This site posed a mixed chemical problem: aromatic and aliphatic side chains on helices lay among acidic, basic and polar groups, so a binder had to cover greasy surface while accommodating nearby charges. The target was a bacterial DUF4248 domain-containing protein, and the binder was a nanobody.

Target sequence: MEDEPVFRIRTYRKKELAHLYCPDITERCAIRTLTHWIKLNKELYAALLHTGYTPRARTFVPKQVSIIVRYLDEP

Starting nanobody: QLQLVESGGGLVQAGGSLRLSCTASGSTFNMGWFRQGPGKEREFVAYIGYFNGITKYADSVKGRFTISRDNAKNTLYLQMNSLKSEDTAVYYCAASSTFKARDFDVWGKGTRVTVSS

This is the structural model for those sequences.
Amino acid sequence: MEDEPVFRIRTYRKKELAHLYCPDITERCAIRTLTHWIKLNKELYAALLHTGYTPRARTFVPKQVSIIVRYLDEP
Amino acid sequence: QLQLVESGGGLVQAGGSLRLSCTASGSTFNMGWFRQGPGKEREFVAYIGYFNGITKYADSVKGRFTISRDNAKNTLYLQMNSLKSEDTAVYYCAASSTFKARDFDVWGKGTRVTVSS
């Protein structure tokens, strides 16, 4: 029996979260894509920067994940 | 000022297909489809994200309905296949005026879909 994955608010590596959003492309492209979406959504970007996020970050903490989901919806 | 106009509703037999359209009078962000059956509350049907293009569906329509968007025509679509009597409802187009995923605050007047046995 196959279990369906359940998205949860927790710490994610950027590559992990990017893969969830973009499962059909390479990891490098997924990371670039998620980073781009964050920057394009000015409210999202500002909210993440307030938490200490930088584009070079490799990890999202639960608060940052919850903010991302608020603007981009769950993967 | 932003207005959403739905079209494409009608009467269709169970198992049939129908394509709804929603034309926006201006730029929109995240968009979705909702429906309200007789005596029921309005319920979510489908969503498409403006920035990421990600689509989401209610469990009851997964595999049967497809949301899509044509930015050149400012038009949102809902392709409905394998229609069932429980899909009978007024279908509403909705759009977000904010950058948040599901903050729908602009609504169309709806288009009626009736699925007969």
């Amino acid at each position: 029996m196959e279990d369906e994955p359940v998205f949860r608010i927790r710490t994610y590596r950027k590559k992990e979260l990017a893969h969830l959003y973009c499962p059909d492309i390479t990891e490098r492209c997924a990371i670039r894509t998620l980073t781009h979406w964050i920057k394009l959504n000015k409210e999202l970007y500002a909210a993440l920067l307030h938490t200490g996020y930088t584009p070079r970050a490799r990890t999202f903490v639960p608060k940052q994940v919850s903010i991302i989901v608020r603007y981009l919806d769950e993967p | 000022q932003l207005q959403l106009v739905e079209s494409g509703g009608g009467l269709v037999q169970a198992g049939g297909s129908l394509r709804l359209s929603c034309t926006a009078s201006g730029s929109t962000f995240n968009m979705g489809w909702f429906r309200q059956g007789p005596g029921k509350e309005r319920e979510f049907v489908a969503y498409i994200g403006y920035f990421n293009g990600i689509t989401k569906y209610a469990d009851s329509v997964k595999g049967r309905f497809t949301i899509s968007r044509d930015n050149a025509k400012n038009t949102l679509y809902l392709q409905m296949n394998s229609l069932k009597s429980e899909d009978t409802a007024v279908y509403y187009c909705a759009a977000s005026s904010t950058f948040k995923a599901r903050d729908f605050d602009v609504w169309g007047k709806g288009t009626r879909v009736t699925v007969s046995s």

Numbering runs sequentially along each chain, without an antibody scheme. All structures and binding effects here were computed, and only experiments could confirm them.

Initially, binder F51, N52 and I54 covered target Y21, W37, L40 and N41. Binder residues 99 to 101 lay against target N41 to E43, R70, Y71 and D73, while binder K56 and R102 paired with D73. Each step swapped residues in the incumbent, the best nanobody so far.

## Step 1: F99R

Binder F99 rested against target N41, K42, E43 and Y71, with a backbone hydrogen bond to N41. With arginine there, predicted binding improved, and the variant became the incumbent. R99 kept all but the K42 contact and formed a salt bridge with target E43, a plausible source of the gain.

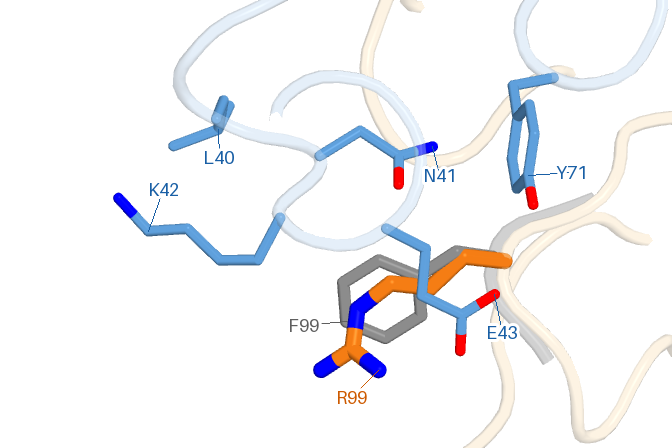
F99R beside target N41, E43 and Y71, with the old side chain gray, the new one orange and target residues blue. Only one of the repeated predictions is pictured each time, with dashes for its possible hydrogen bonds; the description keeps to bonds found in a majority of the models.

## Step 2: K100R

Arginine replaced binder K100, which lay against target R70 and Y71. The calculation disfavored the swap. R100 touched the same residues but brought its positive charge close to R70, suggesting repulsion.

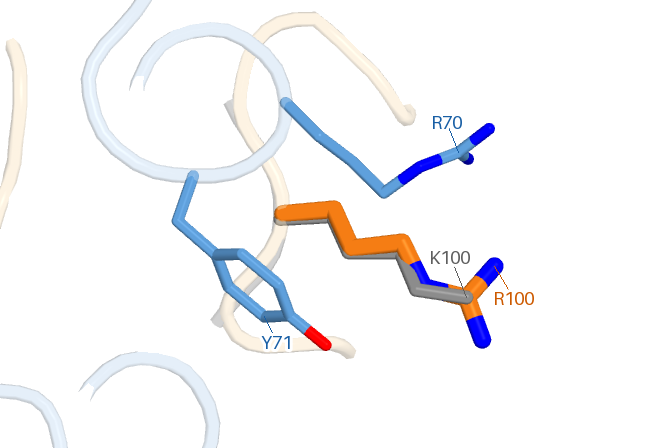
K100R beside target R70 and Y71.

## Step 3: K56Y and K100R

Binder K56 formed a salt bridge with target D73 and a hydrogen bond to the E74 backbone, while binder K100 touched target R70 and Y71. When they became tyrosine and arginine, predicted affinity fell sharply. No reliable pose emerged. The drop exceeded that for K100R alone, implicating the loss of K56's polar contacts.

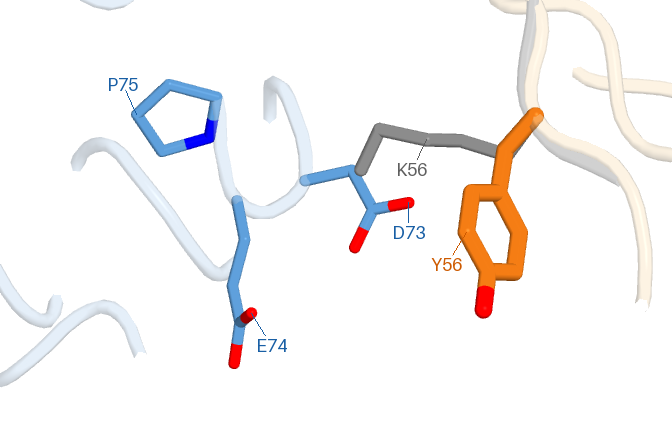
K56Y overlaid on the earlier pose, near target D73 and E74.

## Step 4: K56Y and R99F

Tyrosine again replaced binder K56, the partner of target D73 and E74, while binder R99, paired with target E43, reverted to phenylalanine. The variant was expected to be a much weaker binder. It could not be placed confidently, perhaps because both swaps removed charges facing acidic residues.

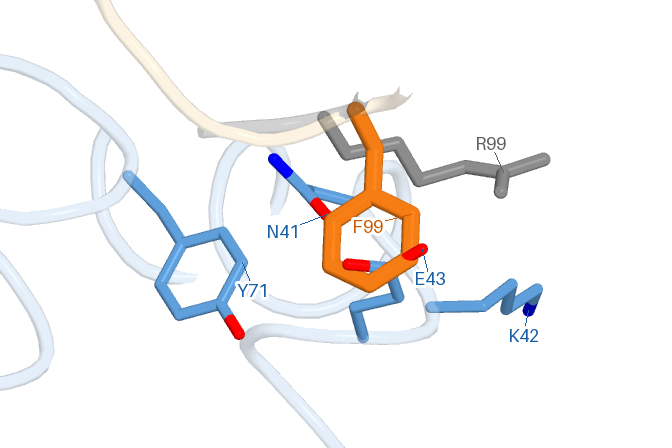
R99F overlaid on the earlier pose, near target N41, E43 and Y71.

## Step 5: N30R and F51E

These swaps changed binder N30, which grazed target Y71, and binder F51, which covered target L40 and N41. Together they were computed to be very unfavorable. The binding geometry was uncertain. Putting a carboxylate against leucine was probably costly, although neither swap was tested alone.

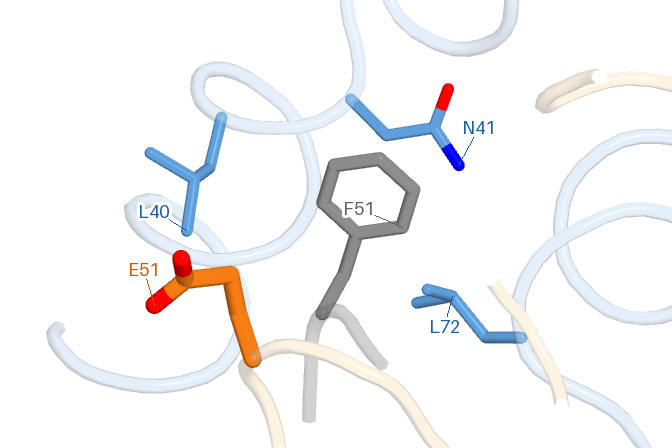
F51E overlaid on the earlier pose, near target L40 and N41.

## Step 6: K100E

This swap reversed the charge of binder K100, beside target R70 and Y71. Predicted binding was essentially unchanged, and the incumbent kept lysine. E100 lay against the same residues without a salt bridge, suggesting that an opposite charge offered little merely by being nearby.

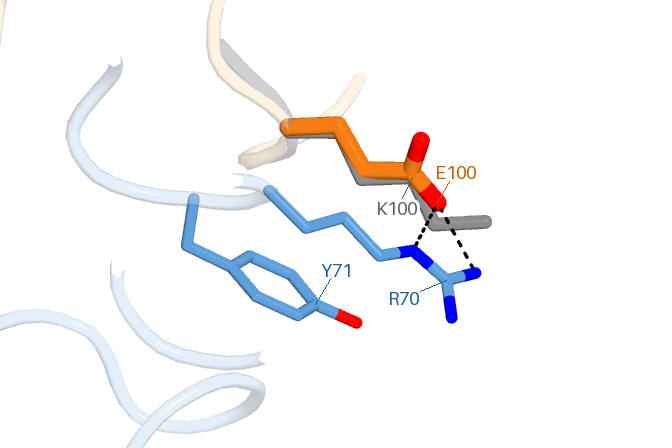
K100E beside target R70 and Y71.

## Step 7: R102F

Phenylalanine replaced binder R102, which leaned on target D73 and formed a salt bridge with it. Predicted binding was greatly reduced. No dependable pose remained, plausibly because a nonpolar ring could not satisfy the carboxylate.

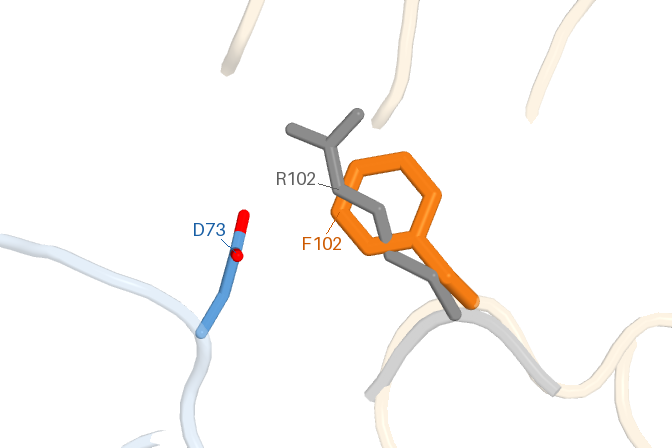
R102F beside target D73.

## Step 8: N52Y

In the incumbent, binder N52 touched target W37 and hydrogen-bonded to the L72 backbone. Tyrosine in its place was strongly disfavored by the calculation. Its contacts could not be assigned, but the ring may have been too large for the space.

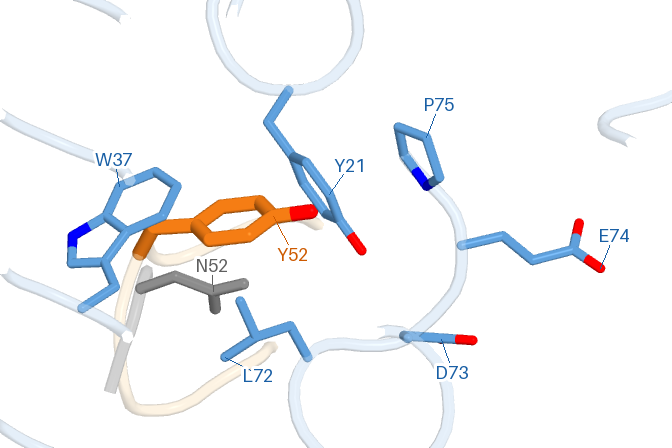
N52Y among target Y21, W37 and L72.

## Step 9: N30G and N52F

Glycine replaced binder N30, at the edge of target Y71, and phenylalanine replaced binder N52, beside target W37 and L72. Predicted affinity fell steeply. The pose was unresolved. Crowding at position 52 would fit the previous step, though glycine may also have contributed.

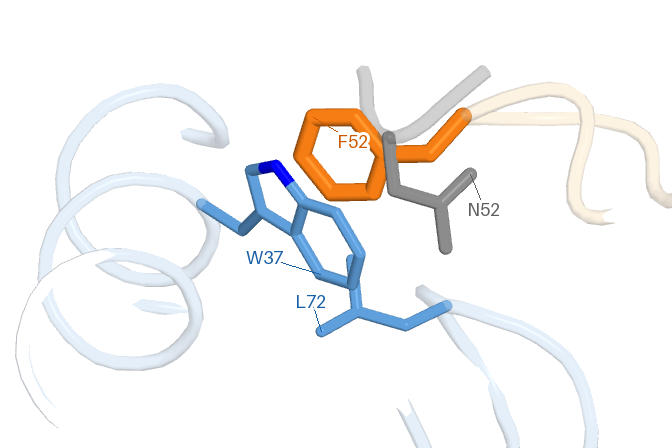
N52F beside target W37 and L72.

## Step 10: N52T and S97T

Threonine replaced both binder N52, which contacted target W37 and L72, and binder S97, which had no consistent target partner. Predicted binding improved greatly, and both swaps entered the incumbent.

T52 gave up the hydrogen bond and nestled against W37 and L72, while binder F51 gained a backbone hydrogen bond to W37. Threonine's small, branched side chain probably suited this hydrophobic spot. T97 also lacked a steady contact, but an indirect contribution through loop shape could not be excluded.

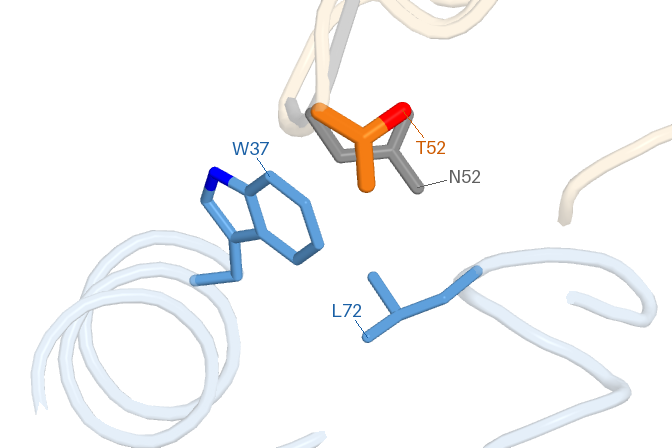
N52T beside target W37 and L72.

## Step 11: T52R

Binder T52, seated against target W37 and L72, became arginine. A far weaker binder was expected. No trustworthy pose was found, and a long, charged side chain seemed ill suited to those nonpolar neighbors.

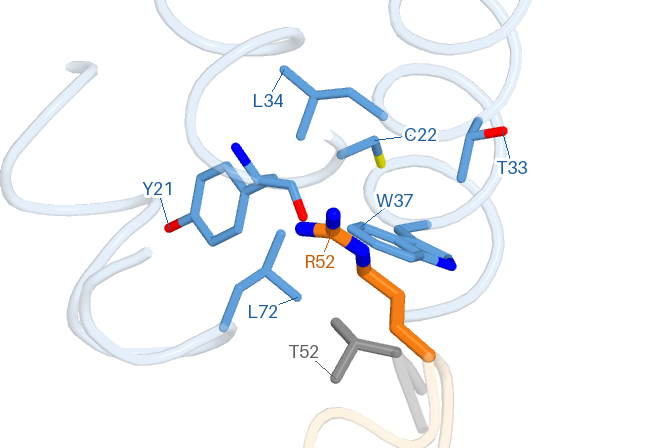
T52R overlaid on the earlier pose, near target Y21, W37 and L72.

## Step 12: T52L

Leucine took the place of binder T52 against target W37 and L72. This swap was computed to be highly unfavorable. Its contacts were uncertain, but since leucine is hydrophobic, the result pointed to size or shape as a constraint.

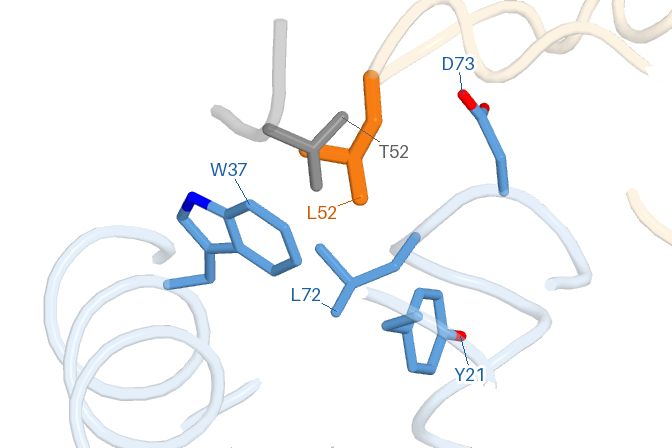
T52L among target Y21, W37 and L72.

## Step 13: K56Y

Binder K56, bonded to target D73 and the E74 backbone, now became tyrosine with no accompanying swap. Predicted affinity fell markedly. The complex could not be modelled confidently. Tyrosine can donate a hydrogen bond but lacks a positive charge, which this acidic loop probably required.

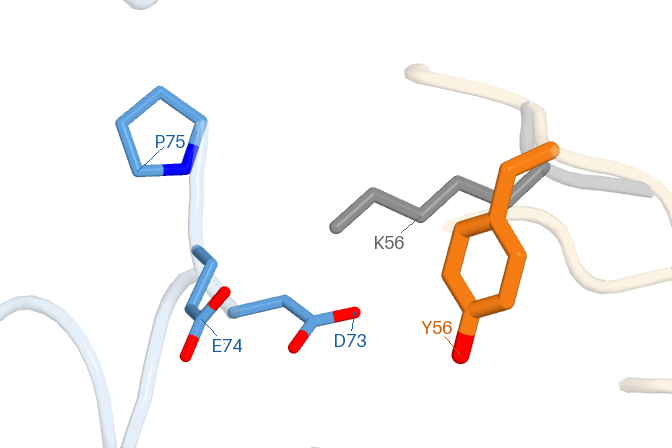
K56Y overlaid on the earlier pose, near target D73, E74 and P75.

## Step 14: F51Y and R99G

Tyrosine replaced binder F51, which contacted target W37, L40 and N41, and glycine replaced binder R99, which engaged target N41, E43 and Y71. The calculation heavily disfavored the pair. Y51 kept the old contacts and added a hydrogen bond to the L40 backbone, whereas G99 only brushed N41 and Y71. Losing the arginine therefore seemed the likelier cause.

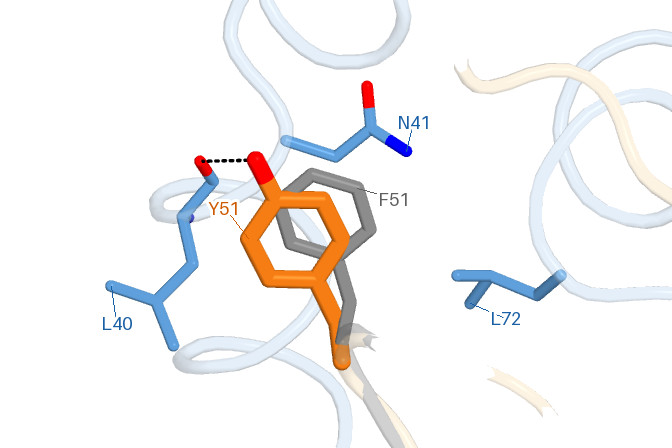
F51Y beside target L40, N41 and L72.

## Step 15: F51M and T52V

Binder F51 and T52, which together contacted target W37, L40, N41 and L72, became methionine and valine. Predicted binding was severely reduced. No convincing pose resulted. Valine is about the size of threonine, so the missing hydroxyl, the missing ring at 51, or both may have mattered.

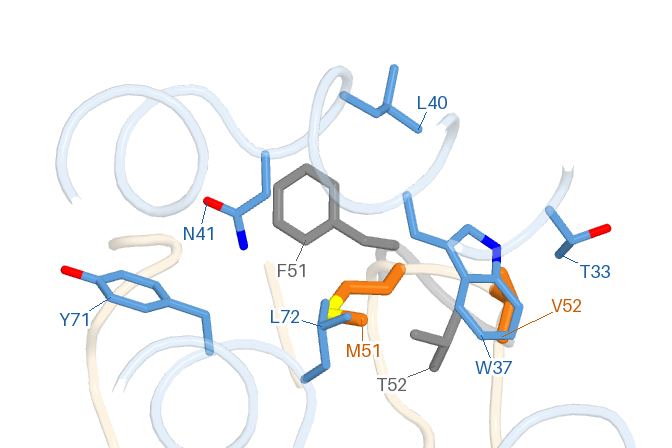
F51M and T52V overlaid on the earlier pose, near target W37, L40, N41 and L72.

## Step 16: Y47M

Methionine replaced binder Y47, which only skimmed target D73. The variant was expected to bind much more weakly. Its placement was unreliable, and so faint an original contact did not explain the loss.

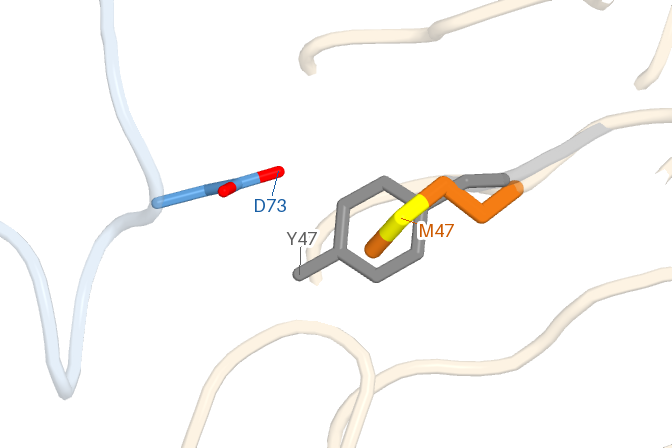
Y47M overlaid on the earlier pose, near target D73.

## Step 17: R102Q

Binder R102, salt-bridged to target D73, became glutamine. Predicted affinity fell a long way. Q102 still touched D73 and hydrogen-bonded to it. Together with R102F, this suggested that the positive charge itself mattered.

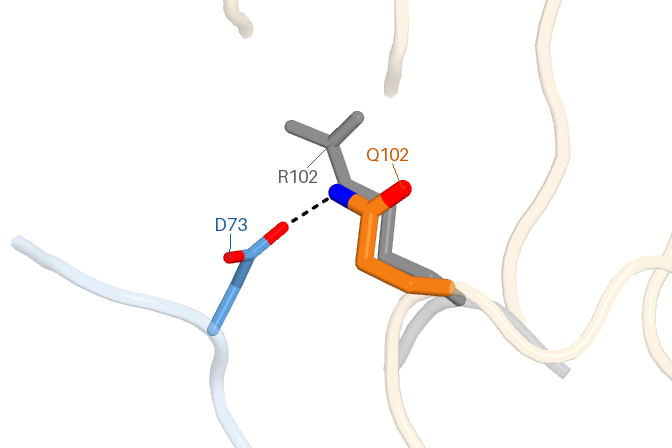
R102Q beside target D73.

## Step 18: R99G

This swap removed the side chain of binder R99, which spanned target N41, E43 and Y71. It was computed to be strongly unfavorable. G99 retained only the backbone hydrogen bond to N41, and binder F51 took over from I54 in resting on target W37. Lost packing and a more flexible loop were both plausible causes.

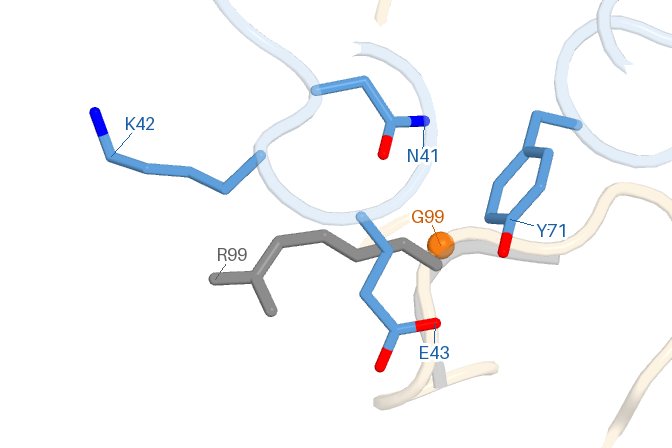
R99G beside target N41, E43 and Y71.

## Step 19: N30D

Aspartate replaced binder N30, which made only glancing contact with target Y71. Predicted affinity rose, and the variant became the incumbent. D30 had no persistent target contact. Elsewhere, binder Y47 gained a hydrogen bond to target D73 and binder A101 settled against target L72, while binder R99 lost its salt bridge with target E43. The benefit may have come indirectly, through a small shift in seating.

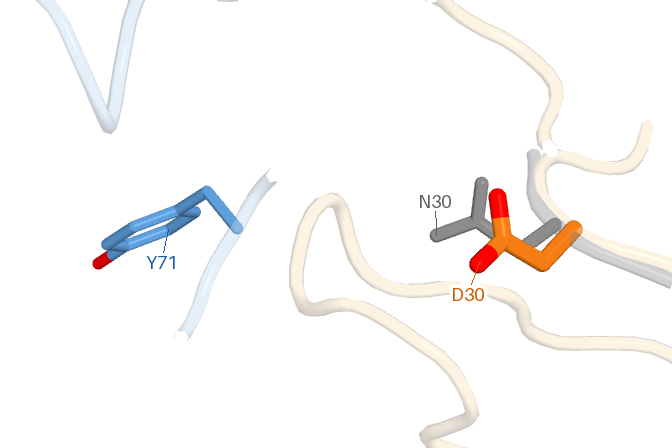
N30D near target Y71.

## What the predictions favored

The best design in the series carried N30D, N52T, S97T and F99R, and was expected to be a much stronger binder than the start.

Final nanobody: QLQLVESGGGLVQAGGSLRLSCTASGSTFDMGWFRQGPGKEREFVAYIGYFTGITKYADSVKGRFTISRDNAKNTLYLQMNSLKSEDTAVYYCAASTTRKARDFDVWGKGTRVTVSS

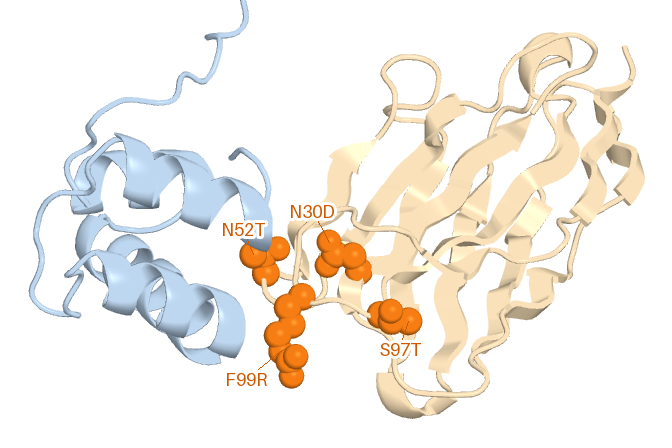
The final complex, with the target pale blue, the binder pale orange and side chains that differ from the start as orange spheres.

The predictions favored positive charge facing target D73, supplied by binder K56 and R102, with Y47 hydrogen-bonding alongside. At target W37, L40 and L72, they favored binder F51 and a compact threonine at 52, with I54 also touching W37. Arginine was preferred at binder position 99, perhaps for its reach across target N41, E43 and Y71, since the final design lacked its salt bridge. Binder A101 made a backbone hydrogen bond with target R70, position 100 accepted lysine or glutamate, and aspartate was preferred to asparagine at 30.

The calculations argued against neutral replacements at binder positions 56 and 102, bulky side chains at 52, glycine at 99, arginine at 100 and methionine at 47. Replacements for F51 were also disfavored, though only ever alongside another swap.